Tuning a minibinder against an intracellular sulfur oxidation protein

The target is an intracellular sulfur oxidation protein, or possibly one domain of it. Its binding site combines a strand at the end of the chain with a neighbouring, partly hydrophobic helix and a more polar rim.

Target sequence: MSTLLLITSAPTSIHAWHALGLAQALKSKNEDFRVFFYQDGVQVANDFQWVPDDQRNLTHEWQKLSIRLPVCVSAALARGITDAENASRHQLSHHNLANNFELVGLGELADAVQSASRLLQF

Starting minibinder, 89 residues: ARLIVMDDDAGRTAVFRLMRRIVAGAESVEEAQEVARLGLKNLAKMKKEAGGDLVEDIEEAQRVLEEAIASGDKQVIVDAFDEVVEILN

Predicted complex (target, then binder):
Amino acid sequence: MSTLLLITSAPTSIHAWHALGLAQALKSKNEDFRVFFYQDGVQVANDFQWVPDDQRNLTHEWQKLSIRLPVCVSAALARGITDAENASRHQLSHHNLANNFELVGLGELADAVQSASRLLQF
Amino acid sequence: ARLIVMDDDAGRTAVFRLMRRIVAGAESVEEAQEVARLGLKNLAKMKKEAGGDLVEDIEEAQRVLEEAIASGDKQVIVDAFDEVVEILN
């Protein structure tokens, strides 16, 4: 049994935090699951995101899980989030993809959808 | 959170209902076309395992998606997924 967590809500949404909570629980139980960040959910991968020191940082919480963190490349680029390779390809002056996040195409999402036994959209 | 169970008795159409939601949120026609092509890949896999009258339904669903992809119009692709669900229901 495999679970896909499709995360479409921005880090300011409680739904994005619910996705983290479930991923942490699934990891702790050694369950088979994958995540995919799409639409506004890609905002979690912005390394320039600032939070006060007394608040949790959702980006850092995902980084702690040591799992693959695939992010839709077109959704990320449209929202001003890029890695060095895509910045060079598109002649952008800077890059800001947070560590451990990967820019991938929708083909990866479709493969994940096709192989999952259940999907939860956040 | 929205739960979609892929393995139940409605599993034949569940993936296409999910793909419809993904396409509706697509931010470009190119993105919508990419998802529709994955819909075609799924139909081809389903056809390989199908028998009898279902093969004809799958072939019709393929034509619907192929025509929608060719249209270059995101809303046409969204509507095509609704039609695929009806054909396979």
């Amino acid at each position: 049994m495999s679970t896909l967590l499709l995360i479409t809500s921005a880090p300011t949404s409680i739904h994005a935090w619910h996705a983290l909570g479930l991923a942490q629980a699934l990891k702790s139980k050694n369950e088979d699951f994958r995540v995919f960040f799409y639409q506004d959910g890609v905002q979690v991968a912005n390394d320039f995101q600032w939070v006060p020191d007394d608040q949790r940082n959702l980006t850092h919480e995902w980084q702690k899980l040591s799992i693959r963190l695939p992010v839709c490349v077109s959704a990320a680029l449209a929202r001003g989030i890029t890695d060095a390779e895509n910045a060079s390809r598109h002649q952008l002056s800077h890059h800001n993809l947070a560590n451990n996040f990967e820019l991938v195409g929708l083909g990866e999402l479709a493969d994940a959808v096709q192989s999952a036994s259940r999907l939860l959209q956040f | 959170a929205r739960l979609i169970v892929m393995d139940d008795d409605a599993g034949r159409t569940a993936v296409f209902r999910l793909m419809r939601r993904i396409v509706a949120g697509a931010e470009s026609v190119e993105e919508a076309q990419e998802v529709a092509r994955l819909g075609l890949k799924n139909l081809a896999k389903m056809k390989k395992e199908a028998g009898g009258d279902l093969v004809e339904d799958i072939e019709e669903a393929q034509r619907v998606l192929e025509e929608a992809i060719a249209s270059g119009d995101k809303q046409v692709i969204v509507d095509a997924f609704d039609e695929v669900v009806e054909i396979l229901n």

All structures and rankings here come from computed predictions of the interface, not from measurements.

In the starting model, the binder's first strand pairs with target L119 and Q121 through backbone hydrogen bonds. Its first two helices rest against target Y38, L106, A110 and V113, and between them binder E27 forms a salt bridge with target R79. Each mutant is made from the best design so far and compared with it, and all mutations are in the binder.

The first mutant, E31I with L38M, ranks worse. In the second helix, E31 originally hydrogen-bonds to target Y38, and L38 lies against target A110. The mutant cannot be placed reliably, so there are no new contacts to show which mutation matters.

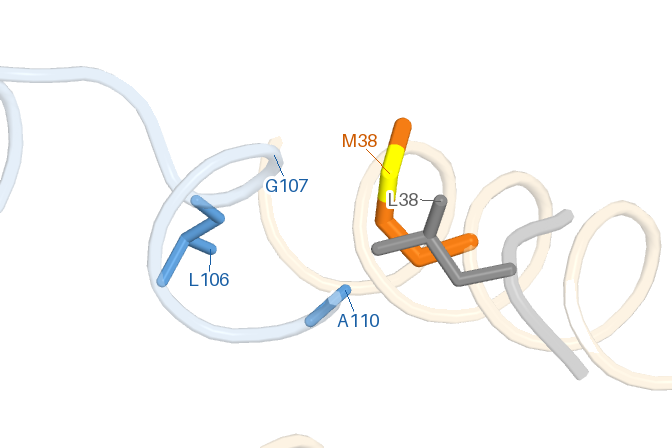
L38M near target L106, G107 and A110, with the old side chain gray, the new one orange and target residues blue. Throughout, dashed lines are the polar contacts of just the one model drawn; the text follows the consensus of the predictions, so the two can differ.

With D8N and L18M, the modelled interface improves. Loop residue D8 has no stable partner, whereas N8 hydrogen-bonds to the backbone of target A116 and touches target S117. In the first helix, M18 keeps leucine's contacts with target V113 and L119. The binder also shifts, losing its strand bonds to target L119 and Q121, so the gain is hard to assign. Both mutations carry forward.

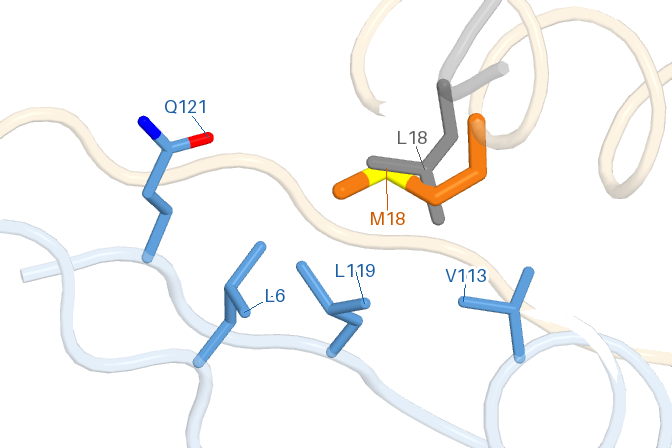
L18M beside target V113 and L119.

A1Q with M19S ranks worse. Beforehand, the backbone of the terminal A1 bonds to target H15, and M19 in the first helix leans on target Q114. Serine may be too short to do the same, but the mutant's pose is too uncertain to check.

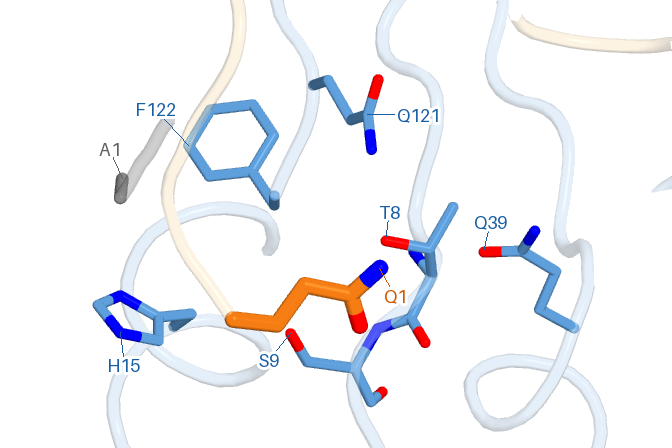
A1Q, laid onto the earlier pose, near target H15, Q121 and F122.

The modelled interface deteriorates with I4R. Isoleucine in the strand sits against target Q121, while arginine only grazes target L119 to Q121, and the helix contacts rearrange. A flexible, charged side chain probably suits this spot less than a hydrophobic one.

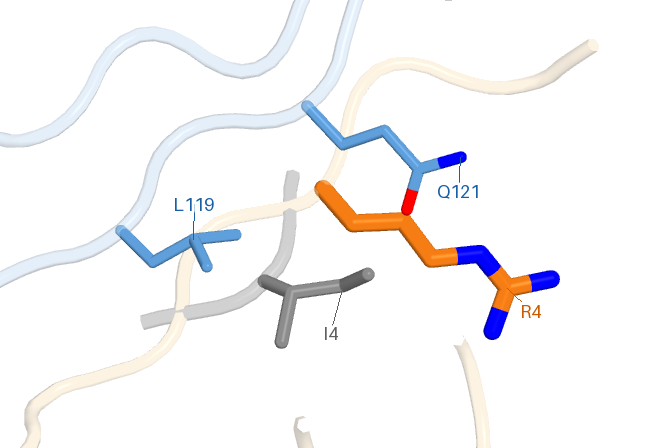
I4R beside target L119 and Q121.

Pairing A1S with G25A gives a worse ranking. S1 still touches target H15 but loses the hydrogen bond. At the end of the first helix, G25's backbone bond to target Y38 gives way to a faint contact with target Q39. Glycine may allow a backbone shape that alanine resists.

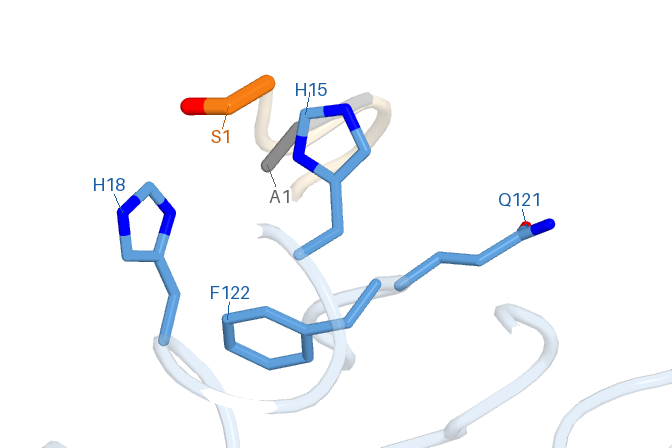
A1S near target H15, H18 and F122.

The mutant carrying L3P and R21Q ranks worse. P3 keeps leucine's contact with target L120 and adds target F122, but proline generally fits strands poorly. In the first helix, the shorter Q21 loses arginine's hydrogen bond to target Q121. Either could be responsible.

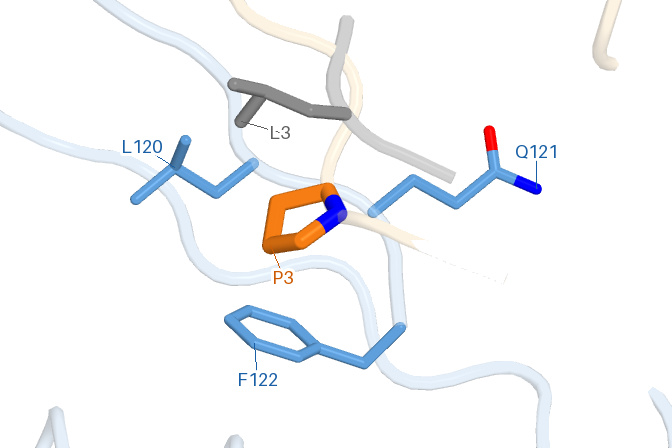
L3P beside target L120 and F122.

V15M on its own ranks worse. This first-helix valine touches target V113 and Q114, and methionine keeps only the latter, suggesting that the compact, branched side chain fits better.

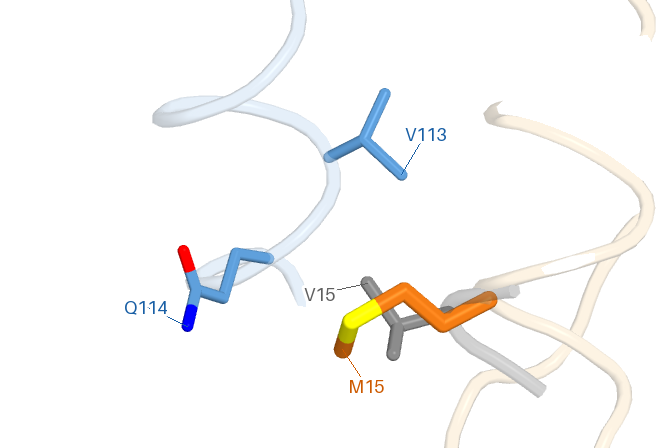
V15M beside target V113 and Q114.

With V5L and M18L, the modelled interface deteriorates. Strand position 5 hardly reaches the target in either form, while L18 keeps target L119 but loses target V113. The original strand pairing returns as N8's bond to target A116 disappears, so that pairing alone does not ensure a better rank.

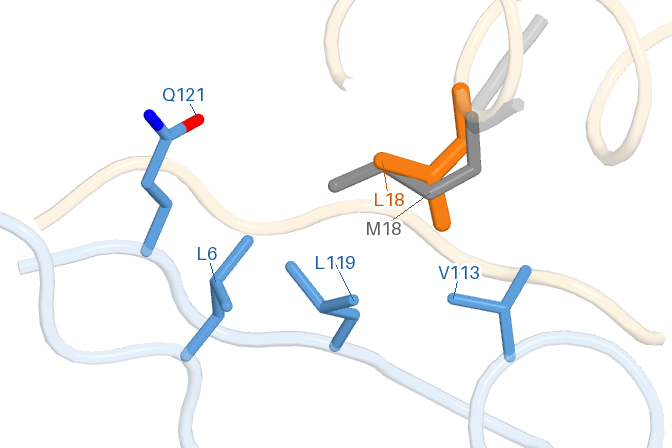
M18L beside target V113 and L119.

E27R together with E31M ranks worse, and no dependable pose emerges. The pair removes E27's salt bridge to target R79 and E31's hydrogen bond to target S74. Arginine plausibly repels target R79, and methionine is a poor hydrogen-bond partner.

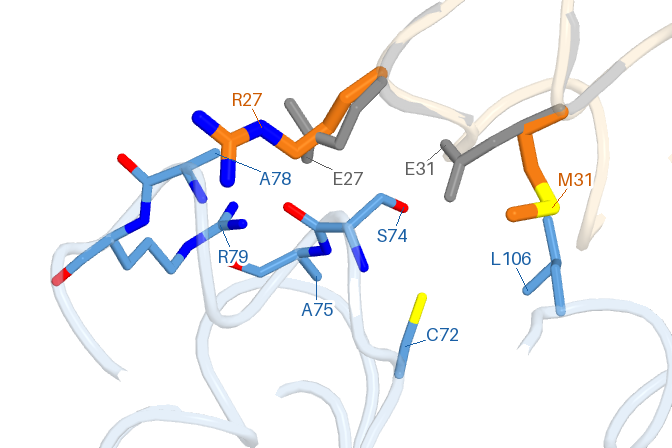
E27R and E31M, laid onto the earlier pose, near target S74, R79 and L106.

L38V ranks far better. Leucine contacts target G107 and A110, whereas valine settles against target A110, D111 and Q114. The strand bonds from R2 and I4 to target Q121 and L119 return, although N8 loses its bond to target A116. The smaller side chain may let helix and strand seat well together. This mutation joins the best design so far.

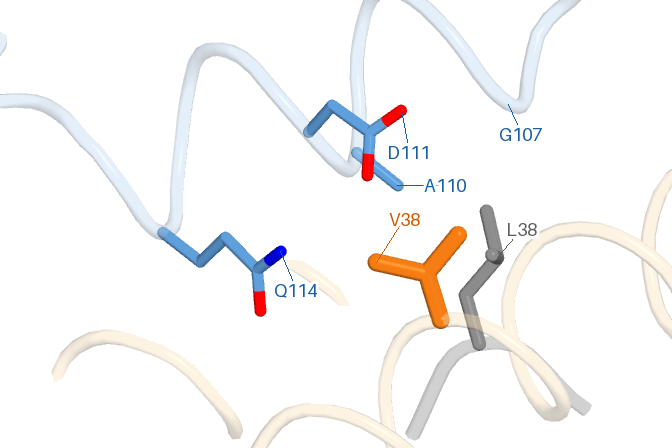
L38V among target G107, A110, D111 and Q114.

Combining R2P and D7N makes the modelled interface deteriorate. Proline, which lacks a backbone NH, touches target L120 and F122 instead of bonding to target Q121 as R2 does. In the following loop, N7 loses D7's hydrogen bonds to target S117. I4 switches its backbone bond from target L119 to Q121, suggesting that the strand slips out of register.

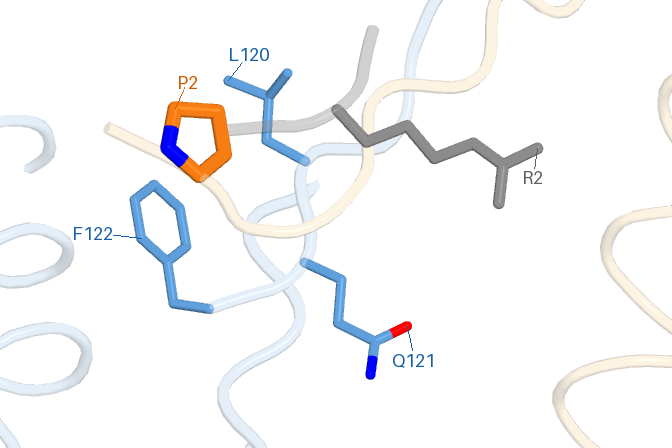
R2P near target L120, Q121 and F122, with the old binder laid onto the new pose.

A1S with I22L ranks about the same and is not kept. S1 touches target F122 as alanine does. In the first helix, L22 retains target Y38, L106 and L109 and adds target A110. Backbone bonds to target Y38 vanish while binder K41 gains a salt bridge to target D111, so gains and losses may cancel.

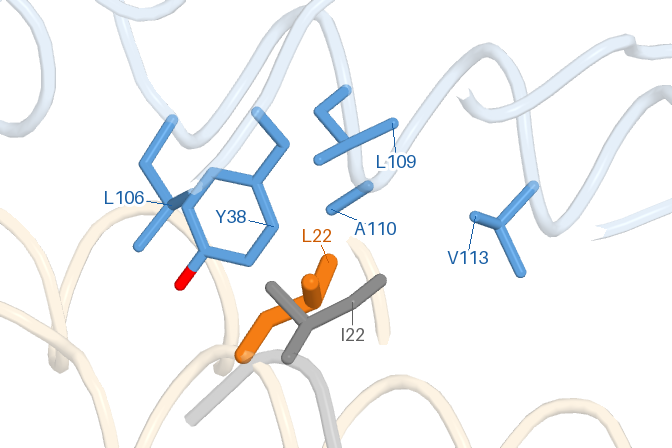
I22L among target Y38, L106, L109 and A110.

A1S alone leaves the ranking essentially unchanged. Either residue rests on target F122, and the added hydroxyl finds no evident partner. Alanine stays.

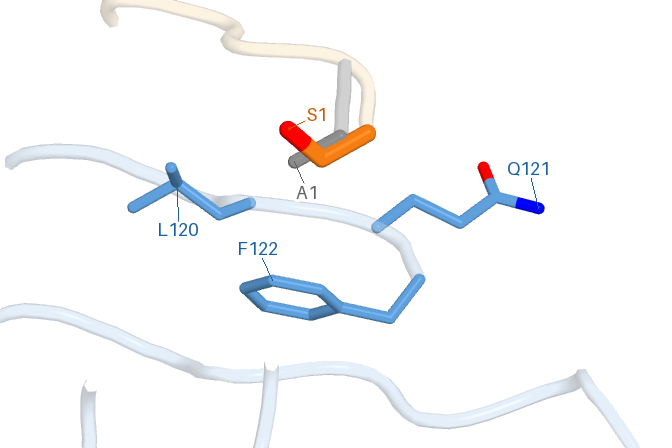
A1S near target L120, Q121 and F122.

The I4L and D7I mutant ranks worse. Position 4 moves from target L119 to L120, handing its backbone bond to binder V5. I7 keeps the backbone bond to target S117 and reaches target V113, but cannot make aspartate's side-chain hydrogen bond. Both the altered pairing and that lost bond could contribute.

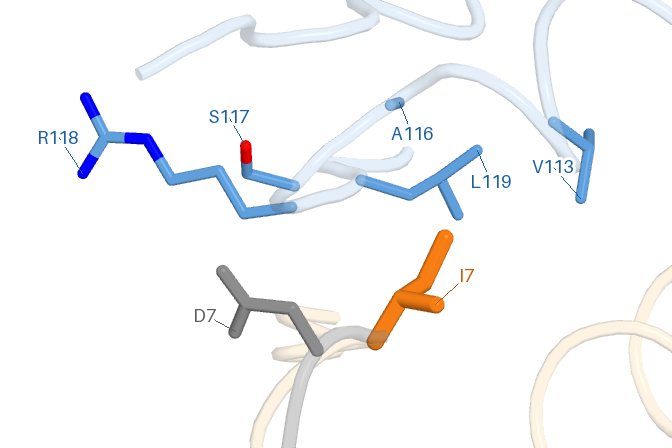
D7I near target V113 and S117, with the old binder laid onto the new pose.

The modelled interface improves with E31D and N42R, both in the second helix. D31 preserves glutamate's hydrogen bond to target S74 and contact with target L106. R42 bonds to target Q114 as asparagine does, and also reaches that residue's backbone. The extra bond is a plausible cause, though neither mutation is tested alone. Both are kept.

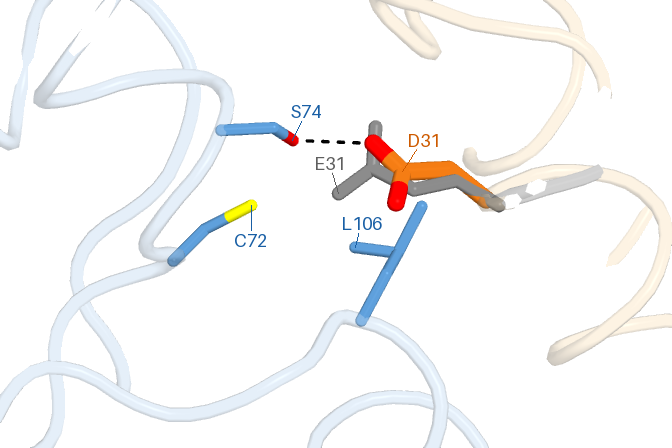
E31D beside target S74 and L106.

E27F with V35I ranks far worse. In the second helix, I35 touches target L106 and A110 just as valine does. F27 stays against target S74 and A78 but gives up target A75 and the salt bridge to target R79, and D31 loses its bond to target S74. The missing polar contacts seem the likelier cause.

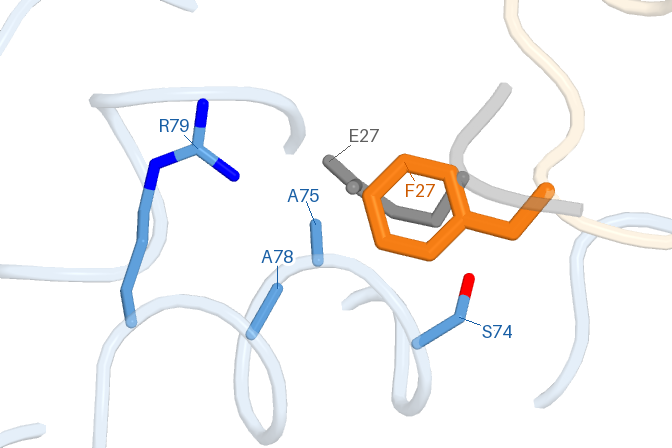
E27F near target S74, A75, A78 and R79.

I4Y makes no real difference to the ranking, so isoleucine remains. Tyrosine keeps both the backbone bond and the packing with target L119, which suggests there is room for a ring.

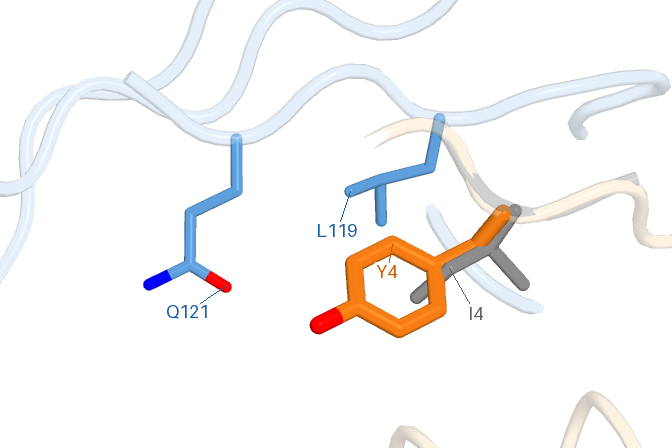
I4Y beside target L119 and Q121.

With I22F and E27I, the modelled interface deteriorates sharply. F22 extends isoleucine's contacts to target L6, A110 and V113, yet binder positions 22, 25 and 26 lose their backbone bonds to target Y38. I27 touches only target S74, without the salt bridge. Wider hydrophobic contact apparently fails to offset these losses.

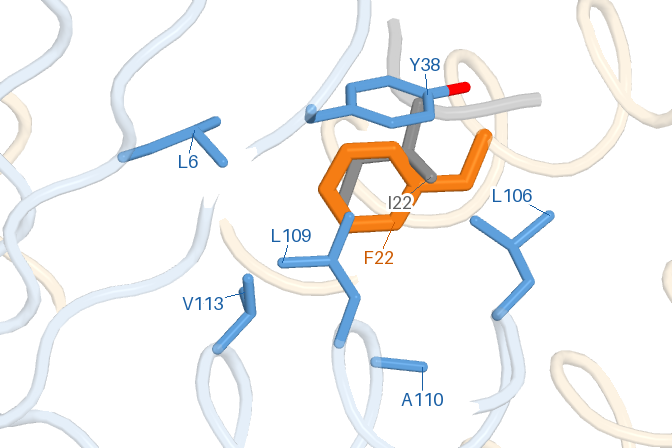
I22F among target L6, Y38, L106, L109 and V113.

A14E ranks about level with the best design so far and is not carried forward. Neither residue at this first-helix position holds a contact with the target. R21's hydrogen bond to target Q121 disappears, for no reason the contacts reveal.

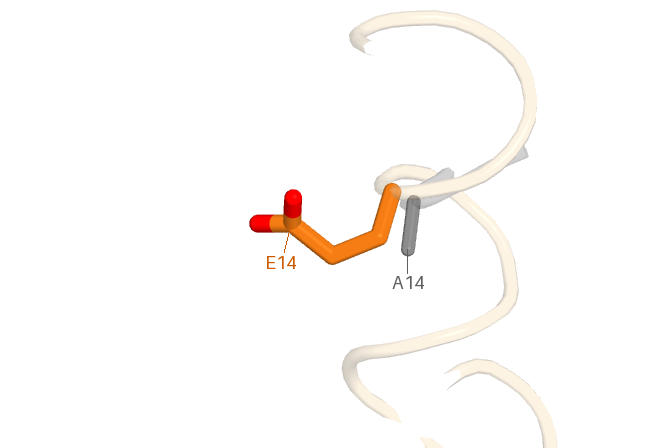
A14E, with no target residue close enough to draw.

The best design overall carries D8N, L18M, E31D, L38V and N42R. It ranks far better than the start, and its interface is predicted with confidence.

Final sequence: ARLIVMDNDAGRTAVFRMMRRIVAGAESVEDAQEVARVGLKRLAKMKKEAGGDLVEDIEEAQRVLEEAIASGDKQVIVDAFDEVVEILN

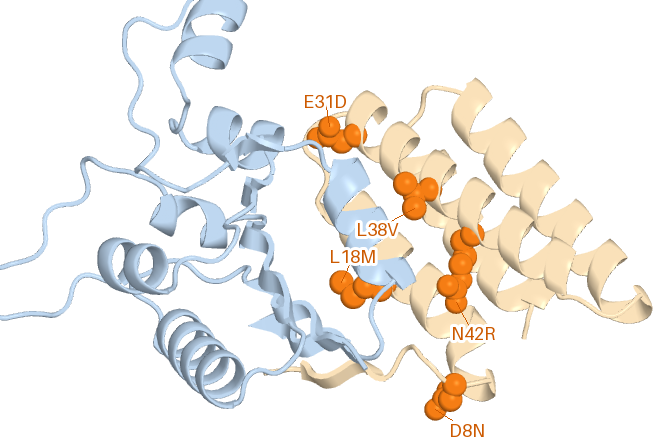
The final complex, with the target pale blue, the binder pale orange and side chains that differ from the start as orange spheres.

The predictions favor a binder whose strand pairs with target Q121 and L119 through positions 2 and 4, followed by M6 and D7 bonding to target S117. Position 4 accepts isoleucine or tyrosine but fares worse with arginine, and position 1 takes alanine or serine. Mutants that put proline in the strand or replace D7 rank worse, although each carries another mutation too.

Against the target's helix, the models prefer hydrophobic side chains of the right size: valine at binder position 15, methionine at 18 and 19, and isoleucine or leucine at 22. The clearest single gain comes from valine at 38, facing target A110. Extra bulk is no dependable route to a better rank.

Around that core, the favored arrangement has glycine at binder position 25 beside target Y38, glutamate at 27 for target R79, an acidic residue at 31 for target S74, and arginine at 42 for target Q114. This evidence comes from paired mutations, but every mutant that removes the negative charge at 27 or 31 ranks worse, so the predictions argue against trading those charges for hydrophobic contact.